Side-chain substitutions in a nanobody against TonB

The target is the energy transducer TonB from Alishewanella, possibly a single domain of it: MEEARAGGEGCATIEYVVTPDYQLHDVVALDASNRFFAREAKAAILKWQWQQLPAGLLTEPVKLQTRFEFCLETVEGRCDPEQLNARTQCRGDDMLPAVGYRVLVRS

The starting binder is a nanobody of 121 residues: QVQLQESGGGLVQPGGSLRLSCAASGRGFRAFIMSWFRQAPGKEREFVATAFRNGSRIFYADSVQGRFTVSRDNAKNTVYLQMNSLKPEDTAVYYCAIIRPVPDDDLNLYWGQGTQVTVSS

The predicted pose of the binder on its target:
Amino acid sequence: MEEARAGGEGCATIEYVVTPDYQLHDVVALDASNRFFAREAKAAILKWQWQQLPAGLLTEPVKLQTRFEFCLETVEGRCDPEQLNARTQCRGDDMLPAVGYRVLVRS
Amino acid sequence: QVQLQESGGGLVQPGGSLRLSCAASGRGFRAFIMSWFRQAPGKEREFVATAFRNGSRIFYADSVQGRFTVSRDNAKNTVYLQMNSLKPEDTAVYYCAIIRPVPDDDLNLYWGQGTQVTVSS
Repeated sequence: MEEARAGGEGCATIEYVVTPDYQLHDVVALDASNRFFAREAKAAILKWQWQQLPAGLLTEPVKLQTRFEFCLETVEGRCDPEQLNARTQCRGDDMLPAVGYRVLVRS
Repeated sequence: QVQLQESGGGLVQPGGSLRLSCAASGRGFRAFIMSWFRQAPGKEREFVATAFRNGSRIFYADSVQGRFTVSRDNAKNTVYLQMNSLKPEDTAVYYCAIIRPVPDDDLNLYWGQGTQVTVSS
């Protein structure tokens, strides 16, 4: 169960720096619909196993921005990525859908 | 369930050019990082070029800087590698690598099957 989705829907945009050795620095929330979603988005980024990626993808530190759109699929199509991407509360083009299911009415 | 389709490899004379492409398919799929790697016989796979989704973050290996250009078409989920001024040492199998982060899971890394580039007189 993904606890970040248990309380509803929301968004967060997280800015962070990744170094060529895959260390993360300066992880901050630029936007969030509330603090719960900011915390969950930061936790997700910190849990990603960057070290499993091939060496050399980055030749210098890079500042990245990831926008999370937390959504509950209560009806089919509600969490369509194009519809989520069009939302405007949180900034950023690099949108990641974070879709949770609480009750399976339709798959 | 991401499918990668690479194309554009072949045999070319030194000084020639080739353009590689790699298309990722899947409704709603959005690649975070699209990269090219290559592997010559008997050598480790090495980094060639990386393009982030917005196109402003592009990195090249020193050995190809100035000769290769990476670009992407986000509407088509396709990354391209324009290879100019090719040298025999560019001979390798070229692989597309695509990375997509998912919440509460690992970064998902997808590899293409590879396309052969041979630079020979």

The site on the target includes a stretch from Lys47 to Glu60, rich in tryptophan and leucine, strand residues such as Val62, Leu64 and Leu96, and an acidic loop containing Asp93 and Asp94. The binder meets it with its three complementarity-determining regions (CDRs) and several framework residues. Numbering runs sequentially along each chain and follows no antibody scheme. All structures and binding effects described here are computed, not measured. Each variant is made from, and compared with, the best design so far.

Variant 1. With serine in place of Asn54, predicted binding is stronger than in the starting design. In CDR2, the asparagine has no consistent partner, whereas serine rests against the target's Asp94. The shorter polar side chain may fit more easily beside this acidic loop. Ser54 is carried forward.

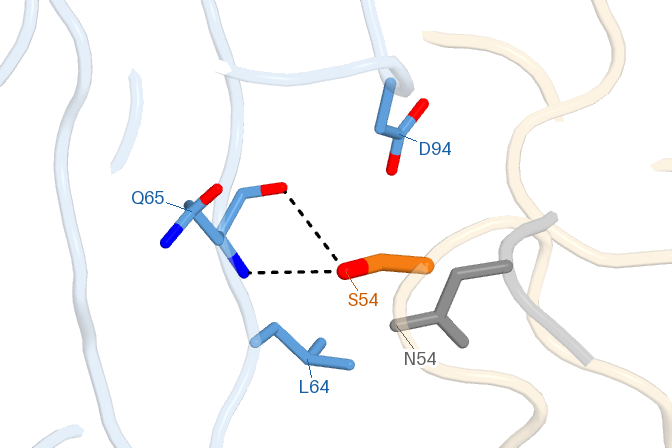
Serine (orange) in place of Asn54 (gray, from the old binder laid onto the new pose), with the target's Leu64, Gln65 and Asp94 in blue. Each close-up shows one of several predicted models, with close polar atoms joined by dashes; the text follows the consensus of the predictions, so the two can differ.

Variant 2. Glutamate in place of Ser35 and tyrosine in place of Pro101 render the binder far less sticky in the prediction. Ser35 in CDR1 grazes the target's Leu57, and Pro101 in CDR3 lies against its Trp48 and Leu96. The variant cannot be placed reliably on the target. A charge beside leucine or a stiff ring in proline's place could be responsible, but the effects cannot be separated. Both are discarded.

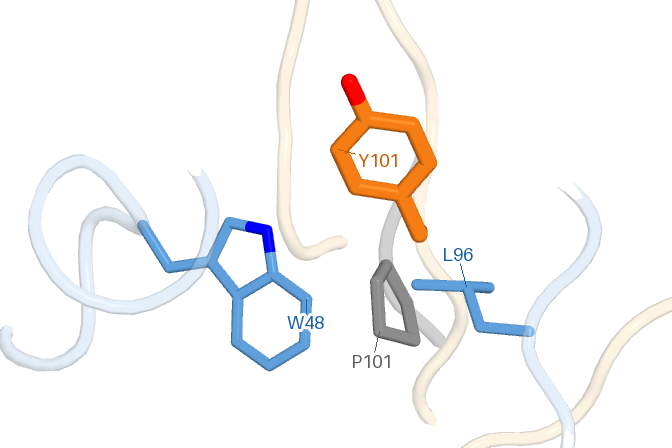
Tyrosine in place of Pro101, with the target's Trp48 and Leu96.

Variant 3. The binder with glutamine in place of Arg30 and leucine in place of Pro101 is predicted to roughly match the best design so far. In CDR1, Arg30 only brushes the target's Pro81, Asn85 and Met95, and glutamine finds no regular partner. Leucine preserves proline's nonpolar contacts with the target's Trp48 and Leu96, while the binder's Arg53 gains a hydrogen bond to the target's Met95 backbone. Neither substitution is kept.

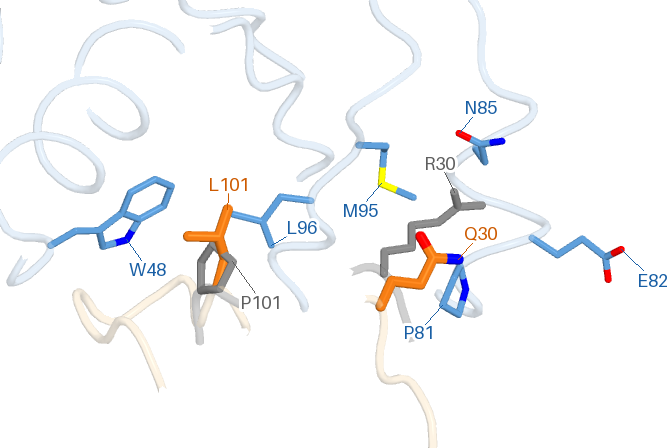
Glutamine in place of Arg30 and leucine in place of Pro101, with the target's Trp48, Pro81, Asn85, Met95 and Leu96.

Variant 4. Tyrosine in place of Phe59 moves predicted binding downward. This CDR2 phenylalanine covers the target's Leu58, Thr59, Glu60 and Val62, and tyrosine retains only Leu58 and Glu60. The binder's Thr50 also loses its hydrogen bond to the target's Leu57 backbone. The added hydroxyl may seat the ring less well on this partly nonpolar surface. Phe59 stays.

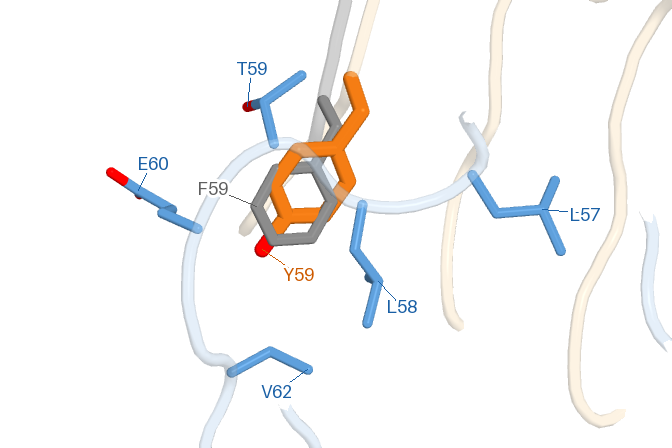
Tyrosine in place of Phe59, with target residues Leu57 to Glu60 and Val62.

Variant 5. With threonine in place of Ile33, the complex is expected to form less readily. Neither side chain at this CDR1 position touches the target consistently here, so direct contacts do not explain the result. The binder's Thr50 again loses its hydrogen bond to the target's Leu57, suggesting that isoleucine supports the surrounding structure. Ile33 stays.

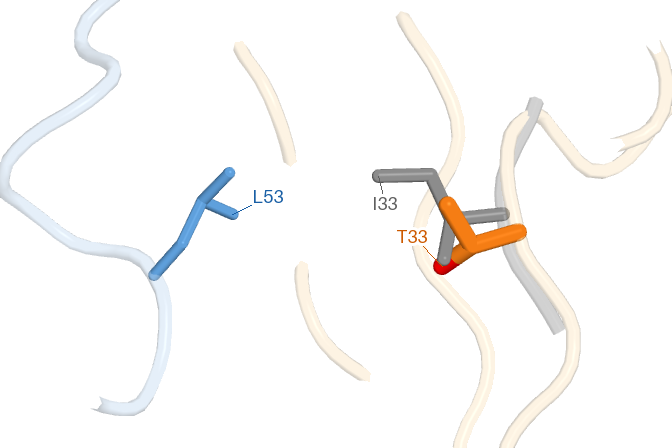
Threonine in place of Ile33, with the target's Leu53.

Variant 6. Tyrosine in place of Phe32 gives weaker predicted binding than the best design so far. Phenylalanine in CDR1 nestles among the target's Trp48, Trp50 and Leu64. Tyrosine gives these up to hydrogen-bond with the target's Tyr16 and Thr66 and touch its Asp94, and the binder's Thr50 loses its backbone partner once more. The polar gains apparently do not repay the lost hydrophobic burial. Phe32 stays.

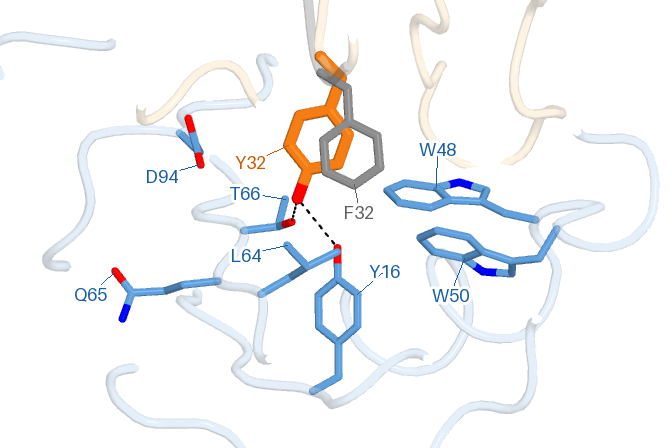
Tyrosine in place of Phe32, with the target's Tyr16, Trp48, Trp50, Leu64, Thr66 and Asp94.

Variant 7. Leucine in place of Phe52 leaves the modelled binder about as sticky as before. At this CDR2 position, contact moves from the target's Leu64 to its Val62. One nonpolar contact replaces another, so an aromatic ring seems dispensable. The substitution is not kept.

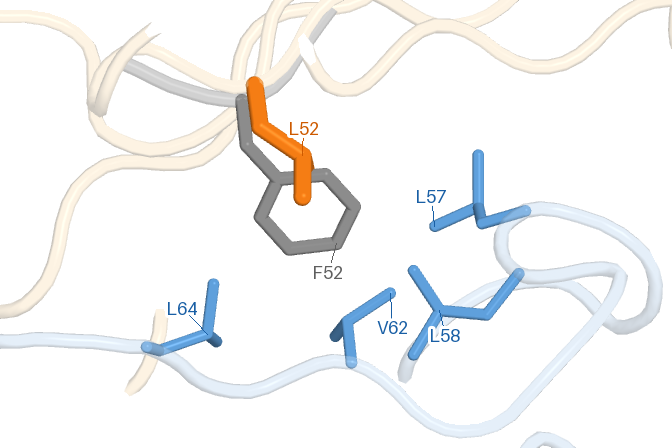
Leucine in place of Phe52, with the target's Leu57, Leu58, Val62 and Leu64.

Variant 8. The binder with leucine in place of Phe59 is predicted to outbind the best design so far. Leucine holds the target's Leu58, Glu60 and Val62 but releases Thr59, which the binder's Phe47 takes up. The binder's Phe52 also reaches the target's Val62, as its Arg57 withdraws. Unlike tyrosine, a smaller nonpolar side chain may let neighboring rings settle closer. Leu59 is carried forward.

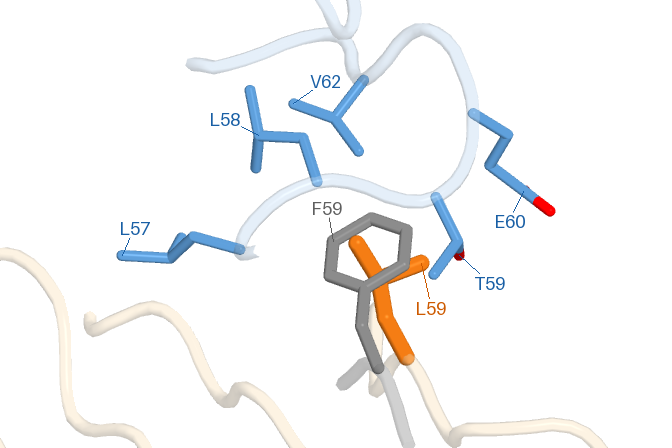
Leucine in place of Phe59, with target residues Leu57 to Glu60 and Val62.

Variant 9. Leucine in place of Ile99 sends predicted binding sharply downward. Either isomer at this CDR3 position touches the target's Leu53. The target's Asp94 even gains a salt bridge with the binder's Arg53 and a hydrogen bond from the Ser54 backbone. The contacts therefore do not explain the loss, although isoleucine's branching near the backbone may help shape CDR3. Ile99 stays.

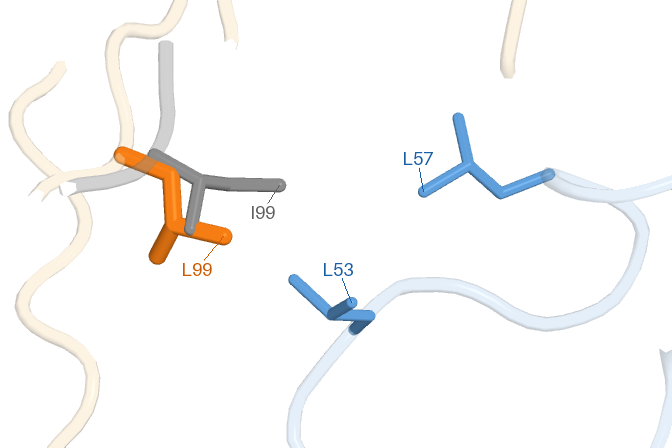
Leucine in place of Ile99, with the target's Leu53 and Leu57.

Variant 10. With tyrosine in place of Ile33 and phenylalanine in place of Asp105, the complex is expected to form far less readily. Ile33 by now touches the target's Leu57, and Asp105 in CDR3 lies against its Lys47. No dependable bound arrangement emerges for the variant. Either ring could crowd the interface, and phenylalanine also removes a negative charge beside lysine, but neither can be singled out. Both are discarded.

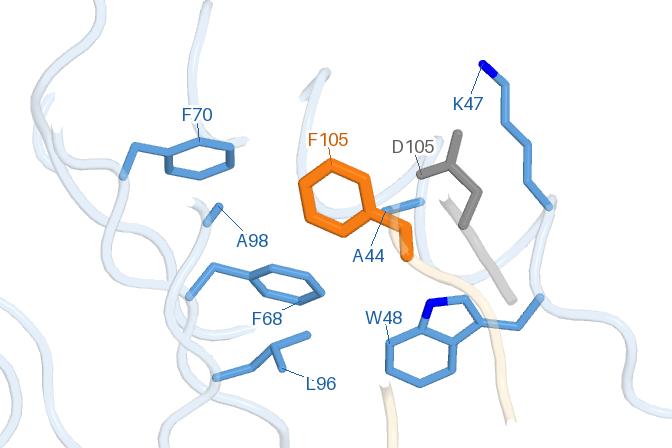
Phenylalanine in place of Asp105, with target residues including Ala44, Lys47 and Trp48.

Variant 11. Isoleucine in place of Leu107 is about equivalent to the best design so far in predicted binding. This CDR3 residue keeps the target's Trp48, Trp50 and Leu53 and adds Gln49. The binder's Phe32 also reaches the target's Asp94, and its Arg53 hydrogen-bonds to the target's Asp93 backbone. This hydrophobic patch seems to accept either isomer, and the extra contacts bring no clear benefit. Leu107 stays.

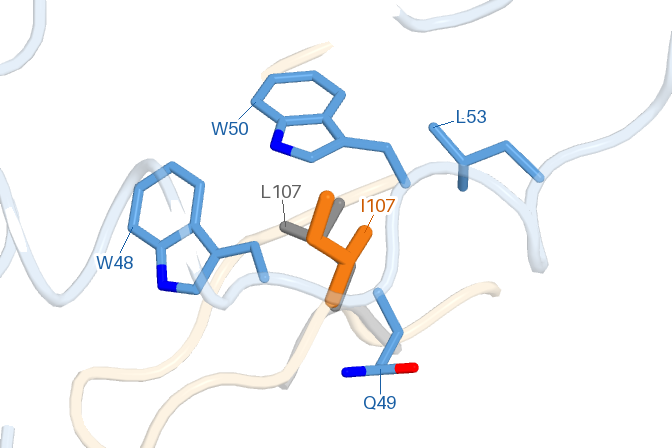
Isoleucine in place of Leu107, with the target's Trp48, Gln49, Trp50 and Leu53.

Variant 12. Tryptophan in place of Ser35 makes the binder much less sticky, according to the prediction. Where serine skims the target's Leu57, tryptophan presses on it and hydrogen-bonds to its backbone, but the whole binder shifts. Although its Ile33 reaches the target's Leu64, its Phe32, Phe37 and Phe47 lose the target's Trp50, Pro54 and Gly56, respectively. The large ring probably acts as a wedge. Ser35 stays.

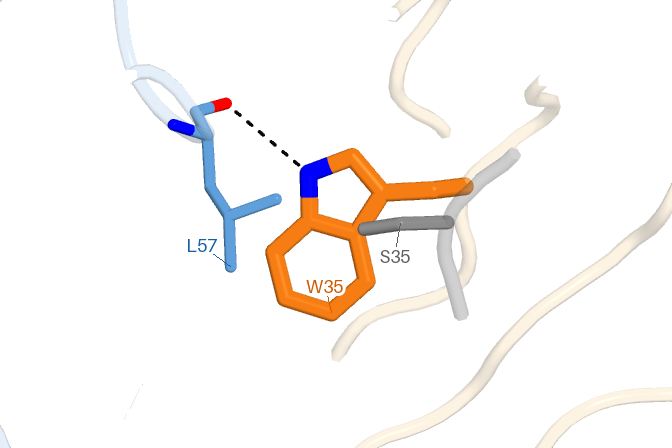
Tryptophan in place of Ser35, with the target's Leu57.

Variant 13. The binder with tyrosine in place of Phe32 and valine in place of Pro101 is predicted to underperform the best design so far. Tyrosine again hydrogen-bonds to the target's Tyr16 and Thr66, keeping Trp48 but losing Trp50 and Leu64. Valine preserves proline's contacts. Elsewhere in CDR3, Pro103, Asp104 and Asp106 gain contacts while Asp105 leaves the target's Lys47. Tyrosine is the likelier cause, given its effect alone in variant 6. Neither substitution is kept.

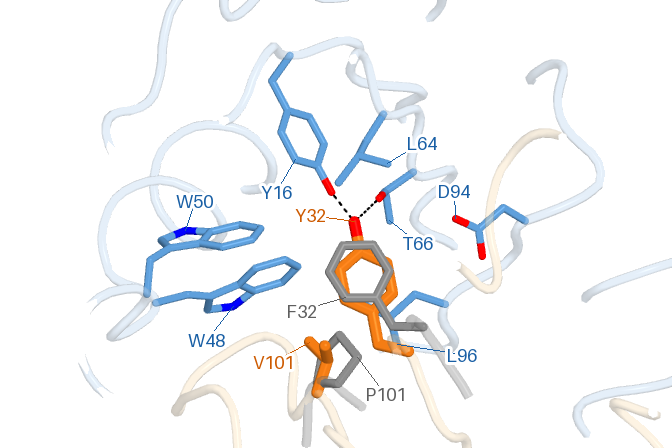
Tyrosine in place of Phe32 and valine in place of Pro101, with the target's Tyr16, Trp48, Trp50, Leu64, Thr66 and Leu96.

Variant 14. Glutamate in place of Asp105 moves predicted binding in no clear direction. The longer acid leaves the target's Lys47 and just reaches its Trp48. Meanwhile the binder's Pro103 meets the target's Leu96 and Ala98, and its Asp106 meets Trp48. The loop appears able to exchange contacts at little cost. Asp105 stays.

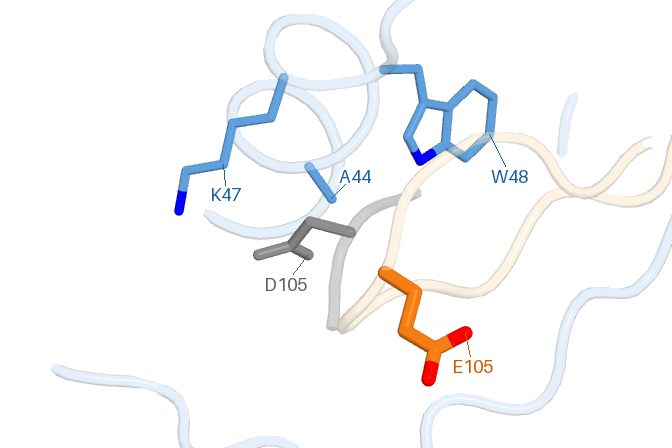
Glutamate in place of Asp105, with the target's Ala44, Lys47 and Trp48.

Variant 15. With arginine in place of Pro101 and phenylalanine in place of Leu107, the complex is expected to form more readily. Arginine maintains contact with the target's Trp48 and Leu96, adding a hydrogen bond to its Thr66 and a salt bridge with its Asp94. This suits a side chain with a nonpolar stem and a charged tip. Phenylalanine keeps the target's Trp48, Trp50 and Leu53 and adds Gln49, offering a broad face to the tryptophans. The binder's Asp105 also gains the target's Trp48, while its Thr50 loses close contact with Leu57. Neither substitution is tested alone, so the credit belongs to the pair. Both are carried forward.

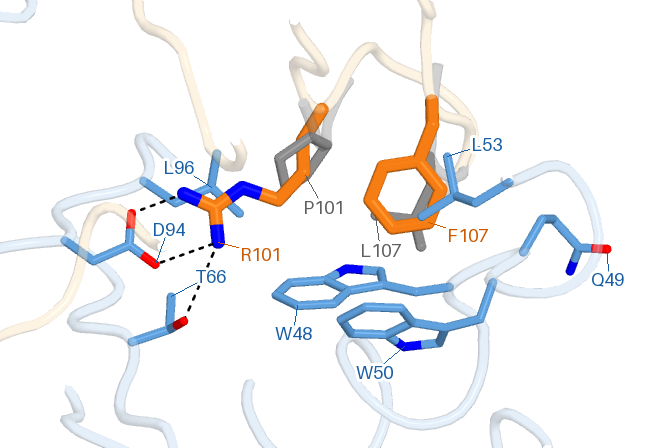
Arginine in place of Pro101 and phenylalanine in place of Leu107, with the target's Trp48, Trp50, Leu53, Thr66, Asp94 and Leu96.

Variant 16. Proline in place of Ser35 gives predicted binding comparable to the best design so far. Proline makes fuller contact than serine with the target's Leu57. Its compact ring seems to fit where tryptophan does not, though without evident advantage. Ser35 stays.

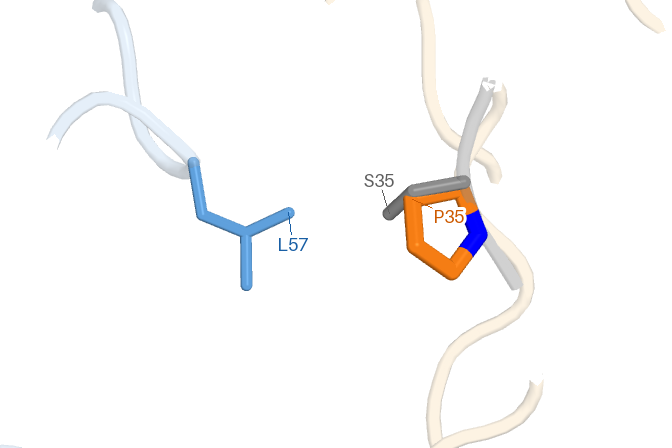
Proline in place of Ser35, with the target's Leu57.

Variant 17. Leucine in place of Ile99, now alongside Arg101 and Phe107, renders the modelled binder less sticky. The penalty is smaller than in variant 9, and contact with the target's Leu53 again persists. The contacts offer no explanation, but the repeated loss suggests that side-chain shape matters here. Ile99 stays.

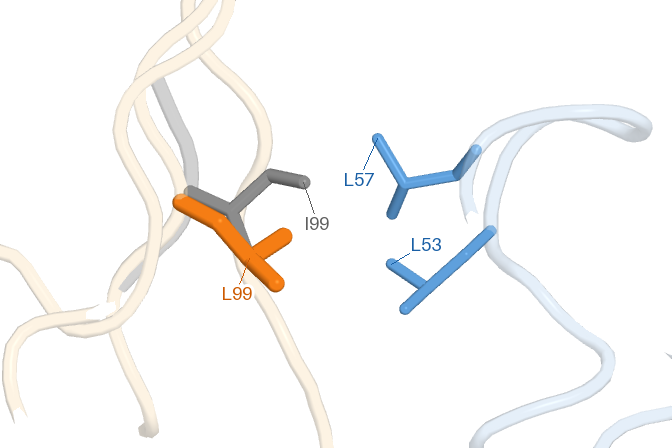
Leucine in place of Ile99, with the target's Leu53 and Leu57.

Variant 18. The binder with threonine in place of Asp105 is predicted to perform about as well as the best design so far. Threonine loses the target's Trp48 but keeps its Lys47 and a backbone-to-backbone hydrogen bond with its Gln49. The binder's Asp106 and Phe107 make new contacts with the target's Gln52, and its Thr50 regains close contact with Leu57. Negative charge at position 105 thus seems unnecessary, plausibly because the backbone bond does not require it. The substitution is not kept.

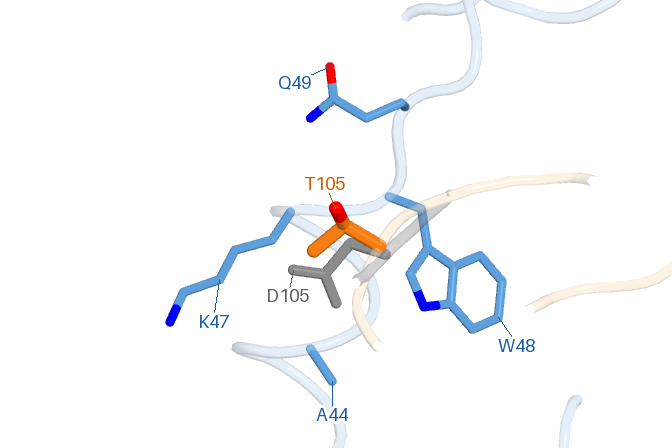
Threonine in place of Asp105, with the target's Ala44, Lys47, Trp48 and Gln49.

The best design overall is variant 15, which carries Ser54, Leu59, Arg101 and Phe107. It is predicted to bind far better than the starting design, with a confidently modelled interface.

Its sequence is: QVQLQESGGGLVQPGGSLRLSCAASGRGFRAFIMSWFRQAPGKEREFVATAFRSGSRILYADSVQGRFTVSRDNAKNTVYLQMNSLKPEDTAVYYCAIIRRVPDDDFNLYWGQGTQVTVSS

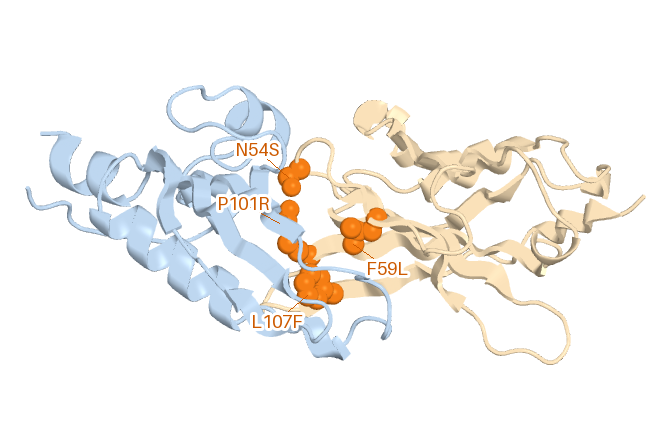
The final complex, with the target pale blue, the binder pale orange and side chains that differ from the start as orange spheres.

The predictions favor a binder that covers the target's hydrophobic surface closely. Binder Phe32 and Phe107 lie against the target's Trp48 and Trp50, while framework Phe37 and Phe47 cover its Pro54 to Leu57 loop, with Thr50 hydrogen-bonded to that loop's backbone. Isoleucine is preferred at binder positions 33 and 99, leucine at 59, and either phenylalanine or leucine at 52. Near the target's Asp94, the favored residues are a small polar Ser54 and a long, positive Arg101, the latter supported only together with Phe107. Position 35 should stay compact, whereas 105 accepts aspartate, glutamate or threonine.

The predictions argue against tyrosine at binder positions 32 and 59, threonine at 33, tryptophan at 35 and leucine at 99. They also disfavor Glu35 paired with Tyr101, and Tyr33 paired with Phe105. On this target, a new hydrogen bond appears to be a poor trade when it displaces well-fitted nonpolar contacts.